The starting design is a 119-residue nanobody (VHH) that finds no reliable seat on its target, an HPt domain-containing protein from Fulvivirga. All structures and changes in binding described here are predictions, not measurements.

Target sequence: MKQYTDLTYLQELTDNDEELIIQSLKRYFNSSSSQLQSLLKSTDEQDWEGIHNSAHSLFATTQIVGITDLAKALKDIQLLAREKRDFDQIEQDVKQANEIINHSYQEIQAHLDKLQNSQ

Starting design: QVQLVESGGGLVQAGGSLRLSCAASGSISSIFFEGWYRQAPGKQRELVAAIFPDGDTVYADSVKGRFTISRDNAKNTVYLQMNSLKPGDTAVYYCNLGAILGGRHRAYWGQGTQVTVSS

This is the structural model for those sequences.
Amino acid sequence: MKQYTDLTYLQELTDNDEELIIQSLKRYFNSSSSQLQSLLKSTDEQDWEGIHNSAHSLFATTQIVGITDLAKALKDIQLLAREKRDFDQIEQDVKQANEIINHSYQEIQAHLDKLQNSQ
Amino acid sequence: QVQLVESGGGLVQAGGSLRLSCAASGSISSIFFEGWYRQAPGKQRELVAAIFPDGDTVYADSVKGRFTISRDNAKNTVYLQMNSLKPGDTAVYYCNLGAILGGRHRAYWGQGTQVTVSS
Repeated sequence: MKQYTDLTYLQELTDNDEELIIQSLKRYFNSSSSQLQSLLKSTDEQDWEGIHNSAHSLFATTQIVGITDLAKALKDIQLLAREKRDFDQIEQDVKQANEIINHSYQEIQAHLDKLQNSQ
Repeated sequence: QVQLVESGGGLVQAGGSLRLSCAASGSISSIFFEGWYRQAPGKQRELVAAIFPDGDTVYADSVKGRFTISRDNAKNTVYLQMNSLKPGDTAVYYCNLGAILGGRHRAYWGQGTQVTVSS
């Protein structure tokens, strides 16, 4: 099965500090959920500024947990929203982001379970 | 690139206080966290405190209630207020920044500032 997350970058950013990794993964749940809902709402409303800002935030959030498959899509959303063009492509990229981010939650929970139950 | 400059270390008697500062400079576009680590002679480096962009904080159990991390966004500076210092707090304190720059996840480290707590 495809695994979208890769904790290598978070491990490098934290020098493998398990408590900081755990807190960062918990923050990922909250931050990504809020930012994804904002992106979906802004896309529904064709709110170009909201689309740009939500995609920008999601890019930072998803790259911390190594979801590199979304990097191009989220950057393209930001560019197209800034230039106010190609809305059909934005909708396609937002749908992809929604699917991958929701799938990532079970991966992140599995990482947390390993880290918190290793004792 | 990003440069981190620590200041505020020194010699202090047990029970005293110090305030460490970490100023970040350079092209910083996306910060995931900032924090303080410390390393005593012959020991592994350990996380002391971290702060995230939304203001959430993490502390090592050994410093909870005594140390406070804070951020001045206007000055791009993170502070560590250290109260009720104990000889066991003696270490080199390193500022740490986890950031995404140009699509790359990078940890940046300062050169460290010595804190010595005499009994």

Residues are numbered sequentially along each chain, not by an antibody scheme. Each design is built on the incumbent, the best design so far, and compared with it.

## Design 1: H105M

H105M, in CDR3, leaves predicted affinity flat. The binder has no dependable pose with either histidine or methionine, so there are no contacts to compare. The starting design remains the incumbent.

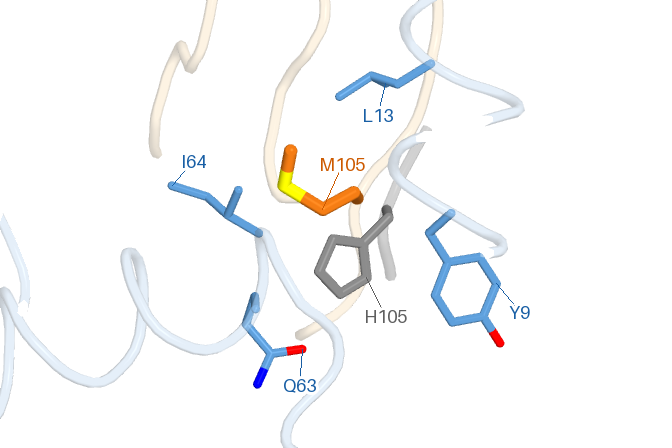
H105M, with the old side chain in gray, the new one in orange, and target Tyr9, Leu13, Gln63 and Ile64 in blue. Only one of the repeated predictions is pictured each time, with dashes for its possible hydrogen bonds; the text counts only contacts that most of the models share.

## Design 2: G98V

G98V is a large gain for predicted binding. The binder now takes a defined pose, with Val98 of CDR3 resting against target Leu13. Valine supplies a compact hydrophobic side chain and restricts a backbone that glycine leaves flexible, and either effect may help. G98V is carried forward.

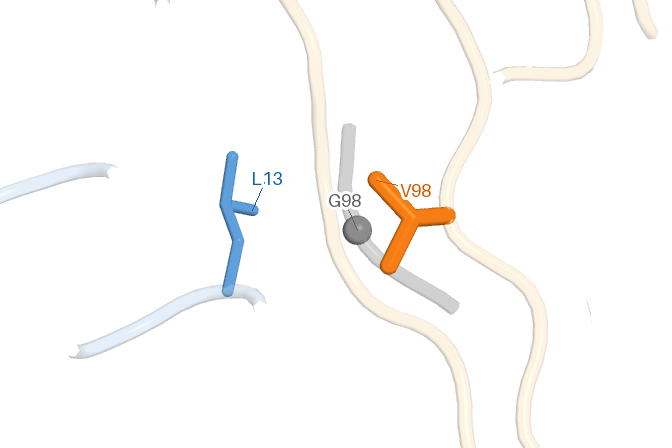
G98V beside target Leu13.

## Design 3: D54R

Against the target, the D54R form is predicted to perform far worse than the incumbent. Asp54 in CDR2 makes a salt bridge with target Arg27, whereas arginine puts a positive charge next to it. The bridge from binder Asp56 to the same residue also disappears. Repulsion probably outweighs the new packing of binder Val58 on target Leu20 and binder His105 on target Tyr9.

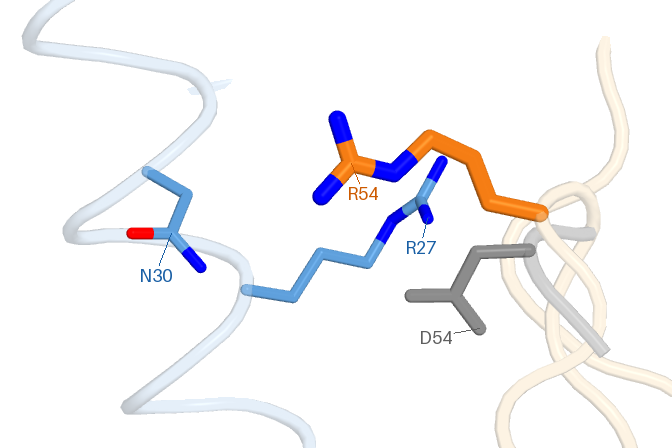
D54R with target Arg27 and Asn30.

## Design 4: F33H

F33H sends predicted affinity sharply down. Phe33 in CDR1 lies against target Thr14 and Leu20, and histidine keeps only the leucine contact. A smaller, more polar ring seems a poor match for this patch, even though binder His105 picks up packing against target Tyr9 and Leu13.

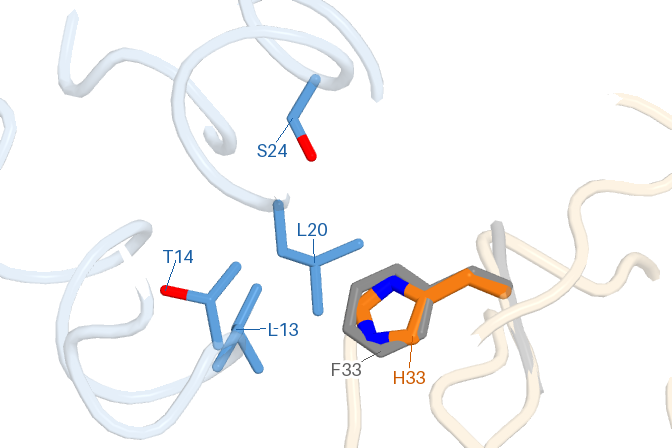
F33H with target Leu13, Thr14, Leu20 and Ser24.

## Design 5: F33V

F33V is a loss for predicted binding. Valine gives up target Thr14 and only grazes target Leu20, which also loses its contact with binder Ala50. Binder His105 gains packing on target Leu13. The loss is milder than with histidine, suggesting that hydrophobicity helps at position 33 but cannot replace the reach of phenylalanine.

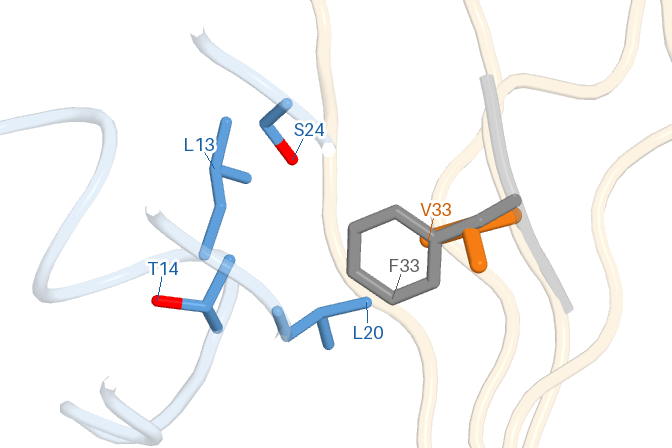
F33V with target Leu13, Thr14, Leu20 and Ser24.

## Design 6: V98M

The V98M form is expected to bind far less well than the incumbent. Where valine sits against target Leu13, methionine leaves the binder without a settled pose. Since glycine also fares poorly, this CDR3 position appears to need a short, branched side chain.

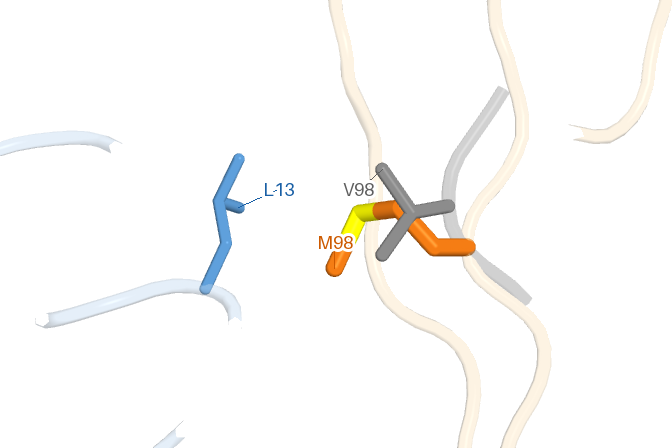
V98M beside target Leu13.

## Design 7: F52R

With F52R, computed affinity drops steeply. Phe52 in CDR2 spans target Leu20, Gln23 and Arg27, and the arginine variant cannot be placed reliably. Removing a broad aromatic face and adding positive charge near target Arg27 are both plausible causes.

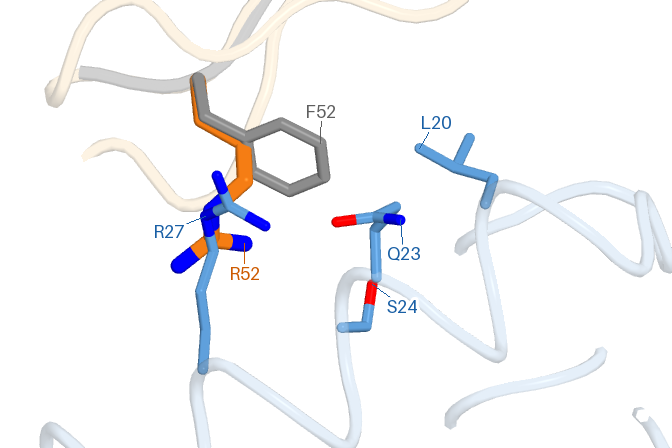
F52R laid onto the earlier design's pose, with target Leu20, Gln23, Ser24 and Arg27.

## Design 8: F33L+G103E

F33L+G103E is a large loss for modelled binding. Binder Leu33 keeps target Leu20 but loses Thr14. In CDR3, Gly103 only brushes target Phe59, Ala60 and Gln63, while its glutamate replacement packs against target Phe59 and Lys75 and forms a salt bridge with the lysine. Binder Val58 also gains target Leu20, and binder His105 gains target Tyr9 and Leu13. Added contacts evidently do not guarantee a better design. The earlier results make the loss of Phe33 a suspect, but neither substitution is tested alone.

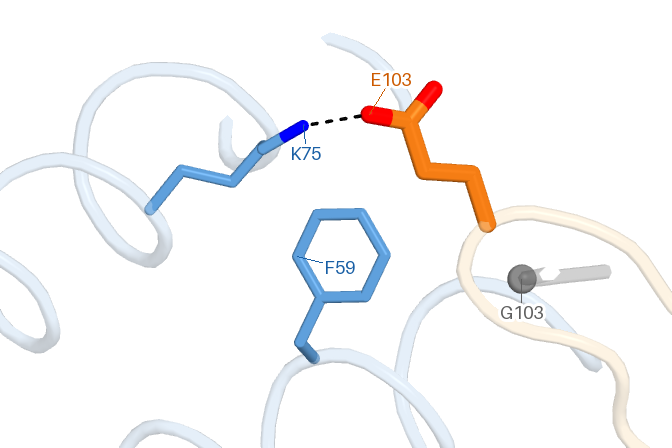
G103E with target Phe59 and Lys75, the old binder laid onto the new pose.

## Design 9: V58Y

Against the target, the V58Y form is predicted to fall far short of the incumbent. Val58 in CDR2 contacts target Glu19, and with tyrosine no clear pose emerges. The ring may be too bulky here, though there are no contacts to confirm that.

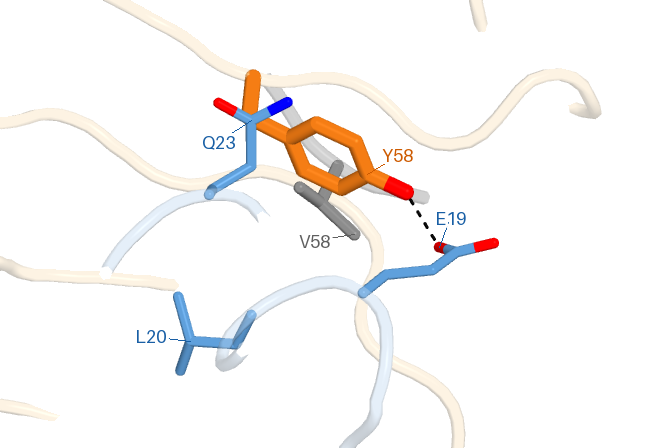
V58Y with target Glu19, Leu20 and Gln23.

## Design 10: F32L

F32L moves predicted affinity down. Phe32 in CDR1 touches target Ser24 and Ile64, while leucine retains only Ile64. It preserves the hydrophobic character but seems too small to span these helical positions.

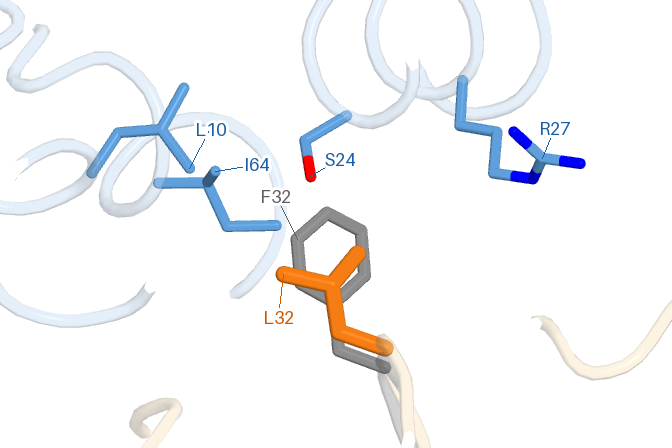
F32L with target Leu10, Ser24, Arg27 and Ile64.

## Design 11: F52E+D56Q

F52E+D56Q is a heavy loss for predicted binding. These CDR2 substitutions remove the ring covering target Leu20, Gln23 and Arg27, along with a carboxylate that pairs with that arginine, and the pose becomes uncertain. Their effects cannot be separated, but an acid at position 52 does not appear to make up for what is removed.

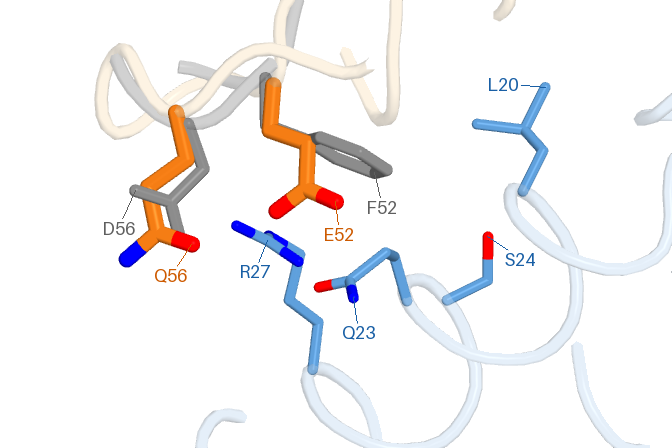
F52E+D56Q laid onto the earlier design's pose, with target Leu20, Gln23, Ser24 and Arg27.

## Design 12: D56A

The D56A form is predicted to perform on a par with the incumbent, and is not carried forward. Alanine trades the salt bridge with target Arg27 for a glancing contact. That bridge therefore looks dispensable, perhaps because binder Asp54 is still there to pair with the arginine.

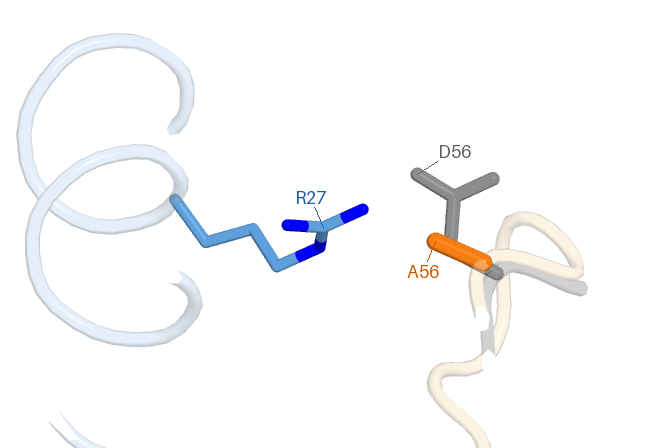
D56A beside target Arg27.

## Design 13: H105Y

H105Y moves predicted affinity up. Like histidine, binder Tyr105 hydrogen-bonds through its backbone to target Tyr9 and lies against target Ala60 and Ile64, but it lacks histidine's hydrogen bond to the Ala60 backbone. The contacts do not explain the gain, although the larger ring may cover this nonpolar surface better. Methionine was tried only before the binder had a defined pose, so it offers little comparison. H105Y joins G98V in the incumbent.

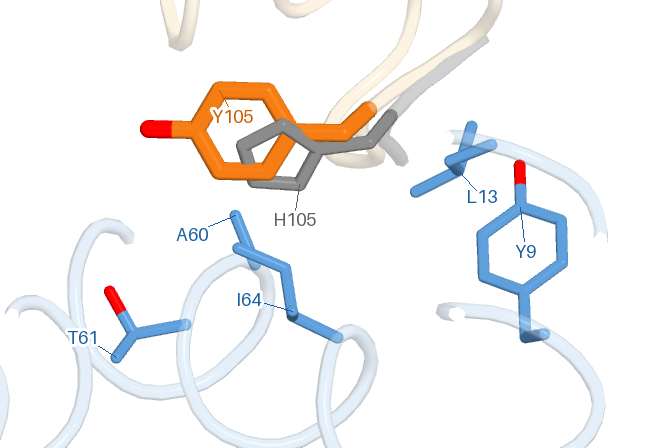
H105Y with target Tyr9, Leu13, Ala60, Thr61 and Ile64.

## Design 14: F32S

F32S is a major loss for computed binding. Serine holds no lasting contact with the target, where phenylalanine reaches target Ser24 and Ile64. Together with the milder loss for leucine, this suggests that position 32 depends on hydrophobic bulk.

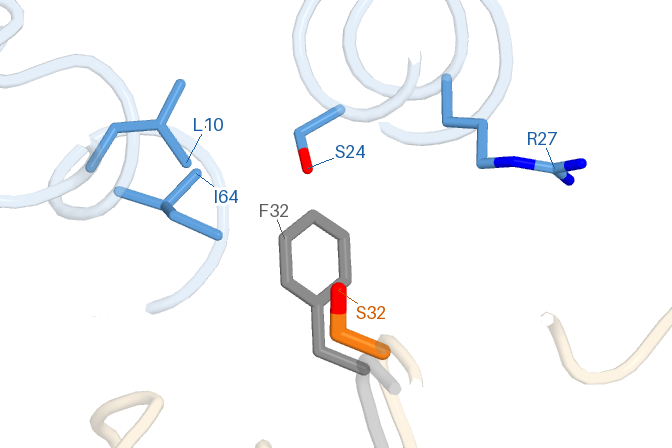
F32S with target Leu10, Ser24, Arg27 and Ile64.

## Design 15: R104E

Against the target, the R104E form is expected to do about as well as the incumbent. Arg104 in CDR3 skims target Tyr9 and Gln63, while glutamate settles against Gln63. Tolerance of a charge reversal suggests that charge matters little here. The incumbent keeps arginine.

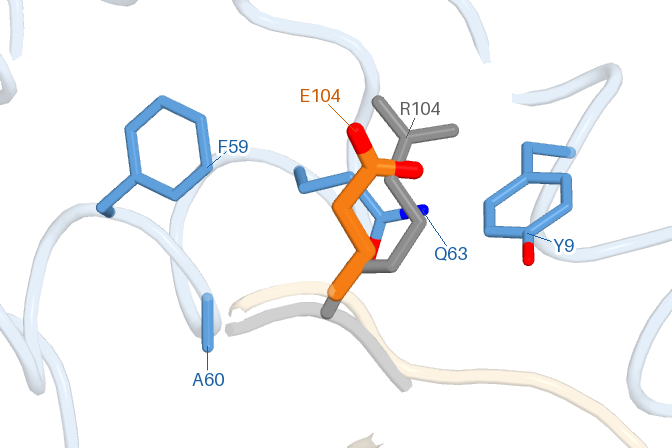
R104E with target Tyr9, Phe59, Ala60 and Gln63.

## Design 16: F33R+G103L

With F33R+G103L, predicted affinity is far down. The incumbent's Phe33 rests on target Thr14 and Leu20, and its Gly103 lightly meets target His56, Phe59, Ala60 and Gln63. The variant has no trustworthy pose. A penalty for replacing the ring with a charge would fit the other results at position 33, but leucine at 103 may contribute too.

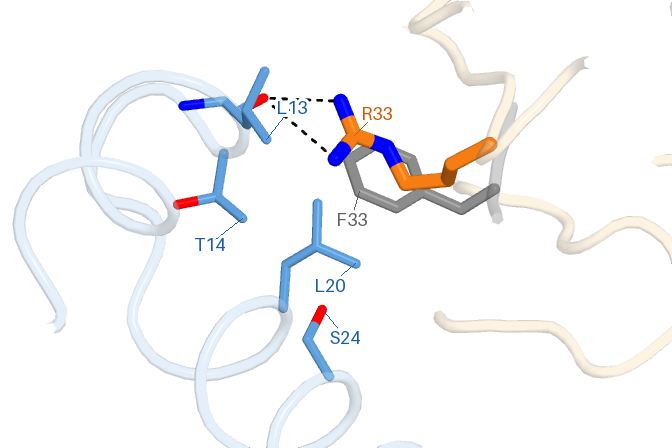
F33R with target Leu13, Thr14, Leu20 and Ser24.

## Design 17: P53G+A107L

P53G+A107L is a gain for predicted binding. Position 53 in CDR2 makes no persistent target contact as either proline or glycine. In CDR3, Ala107 hardly reaches target Leu13, whereas leucine packs against target Glu12 and Leu13. Target Gln63 gains packing from binder Arg104 and a hydrogen bond from the backbone of binder Tyr105, while binder Tyr37 loses its hydrogen bond to the backbone of target Thr14. Better coverage of target Leu13 is a plausible explanation, but glycine may also let CDR2 relax, so neither substitution can take the credit alone. Both are carried forward.

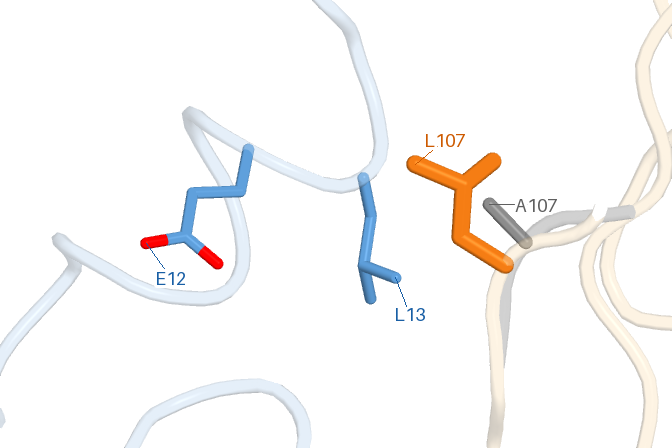
A107L with target Glu12 and Leu13.

## The final design

The best design overall is P53G+G98V+H105Y+A107L. It is predicted to bind far better than the starting design, and its interface is modelled with confidence.

Final sequence: QVQLVESGGGLVQAGGSLRLSCAASGSISSIFFEGWYRQAPGKQRELVAAIFGDGDTVYADSVKGRFTISRDNAKNTVYLQMNSLKPGDTAVYYCNLVAILGGRYRLYWGQGTQVTVSS

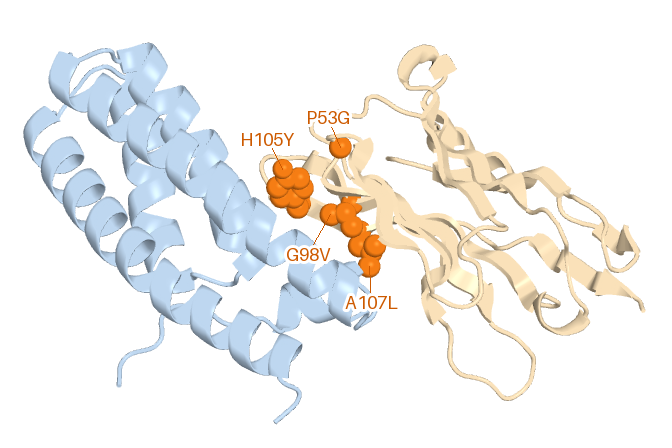
The whole final complex, with the target in pale blue, the binder in pale orange, and side chains that differ from the start as orange spheres.

## What this target wants

The predictions favor hydrophobic coverage of the target's helices, led by phenylalanines: binder Phe32 on target Ser24, Arg27 and Ile64, binder Phe33 on target Thr14 and Leu20, and binder Phe52 on target Leu20, Gln23 and Arg27. In CDR3 they favor a compact valine at 98 against target Leu13 and tyrosine at 105 over target Ala60 and Ile64. Leucine at 107 is supported only in combination with glycine at 53.

Charge pairing accompanies this packing. Binder Asp54 and Asp56 both pair with target Arg27, although Asp56 can give way to alanine, and binder position 104 accepts either charge. Framework residues Tyr37, Arg45 and Trp109 meet target Asp15, the arginine through a salt bridge, but their importance is untested.

The predictions argue against smaller or more polar replacements for the phenylalanines, positive charge near target Arg27, glycine or methionine at binder position 98, and tyrosine at binder position 58.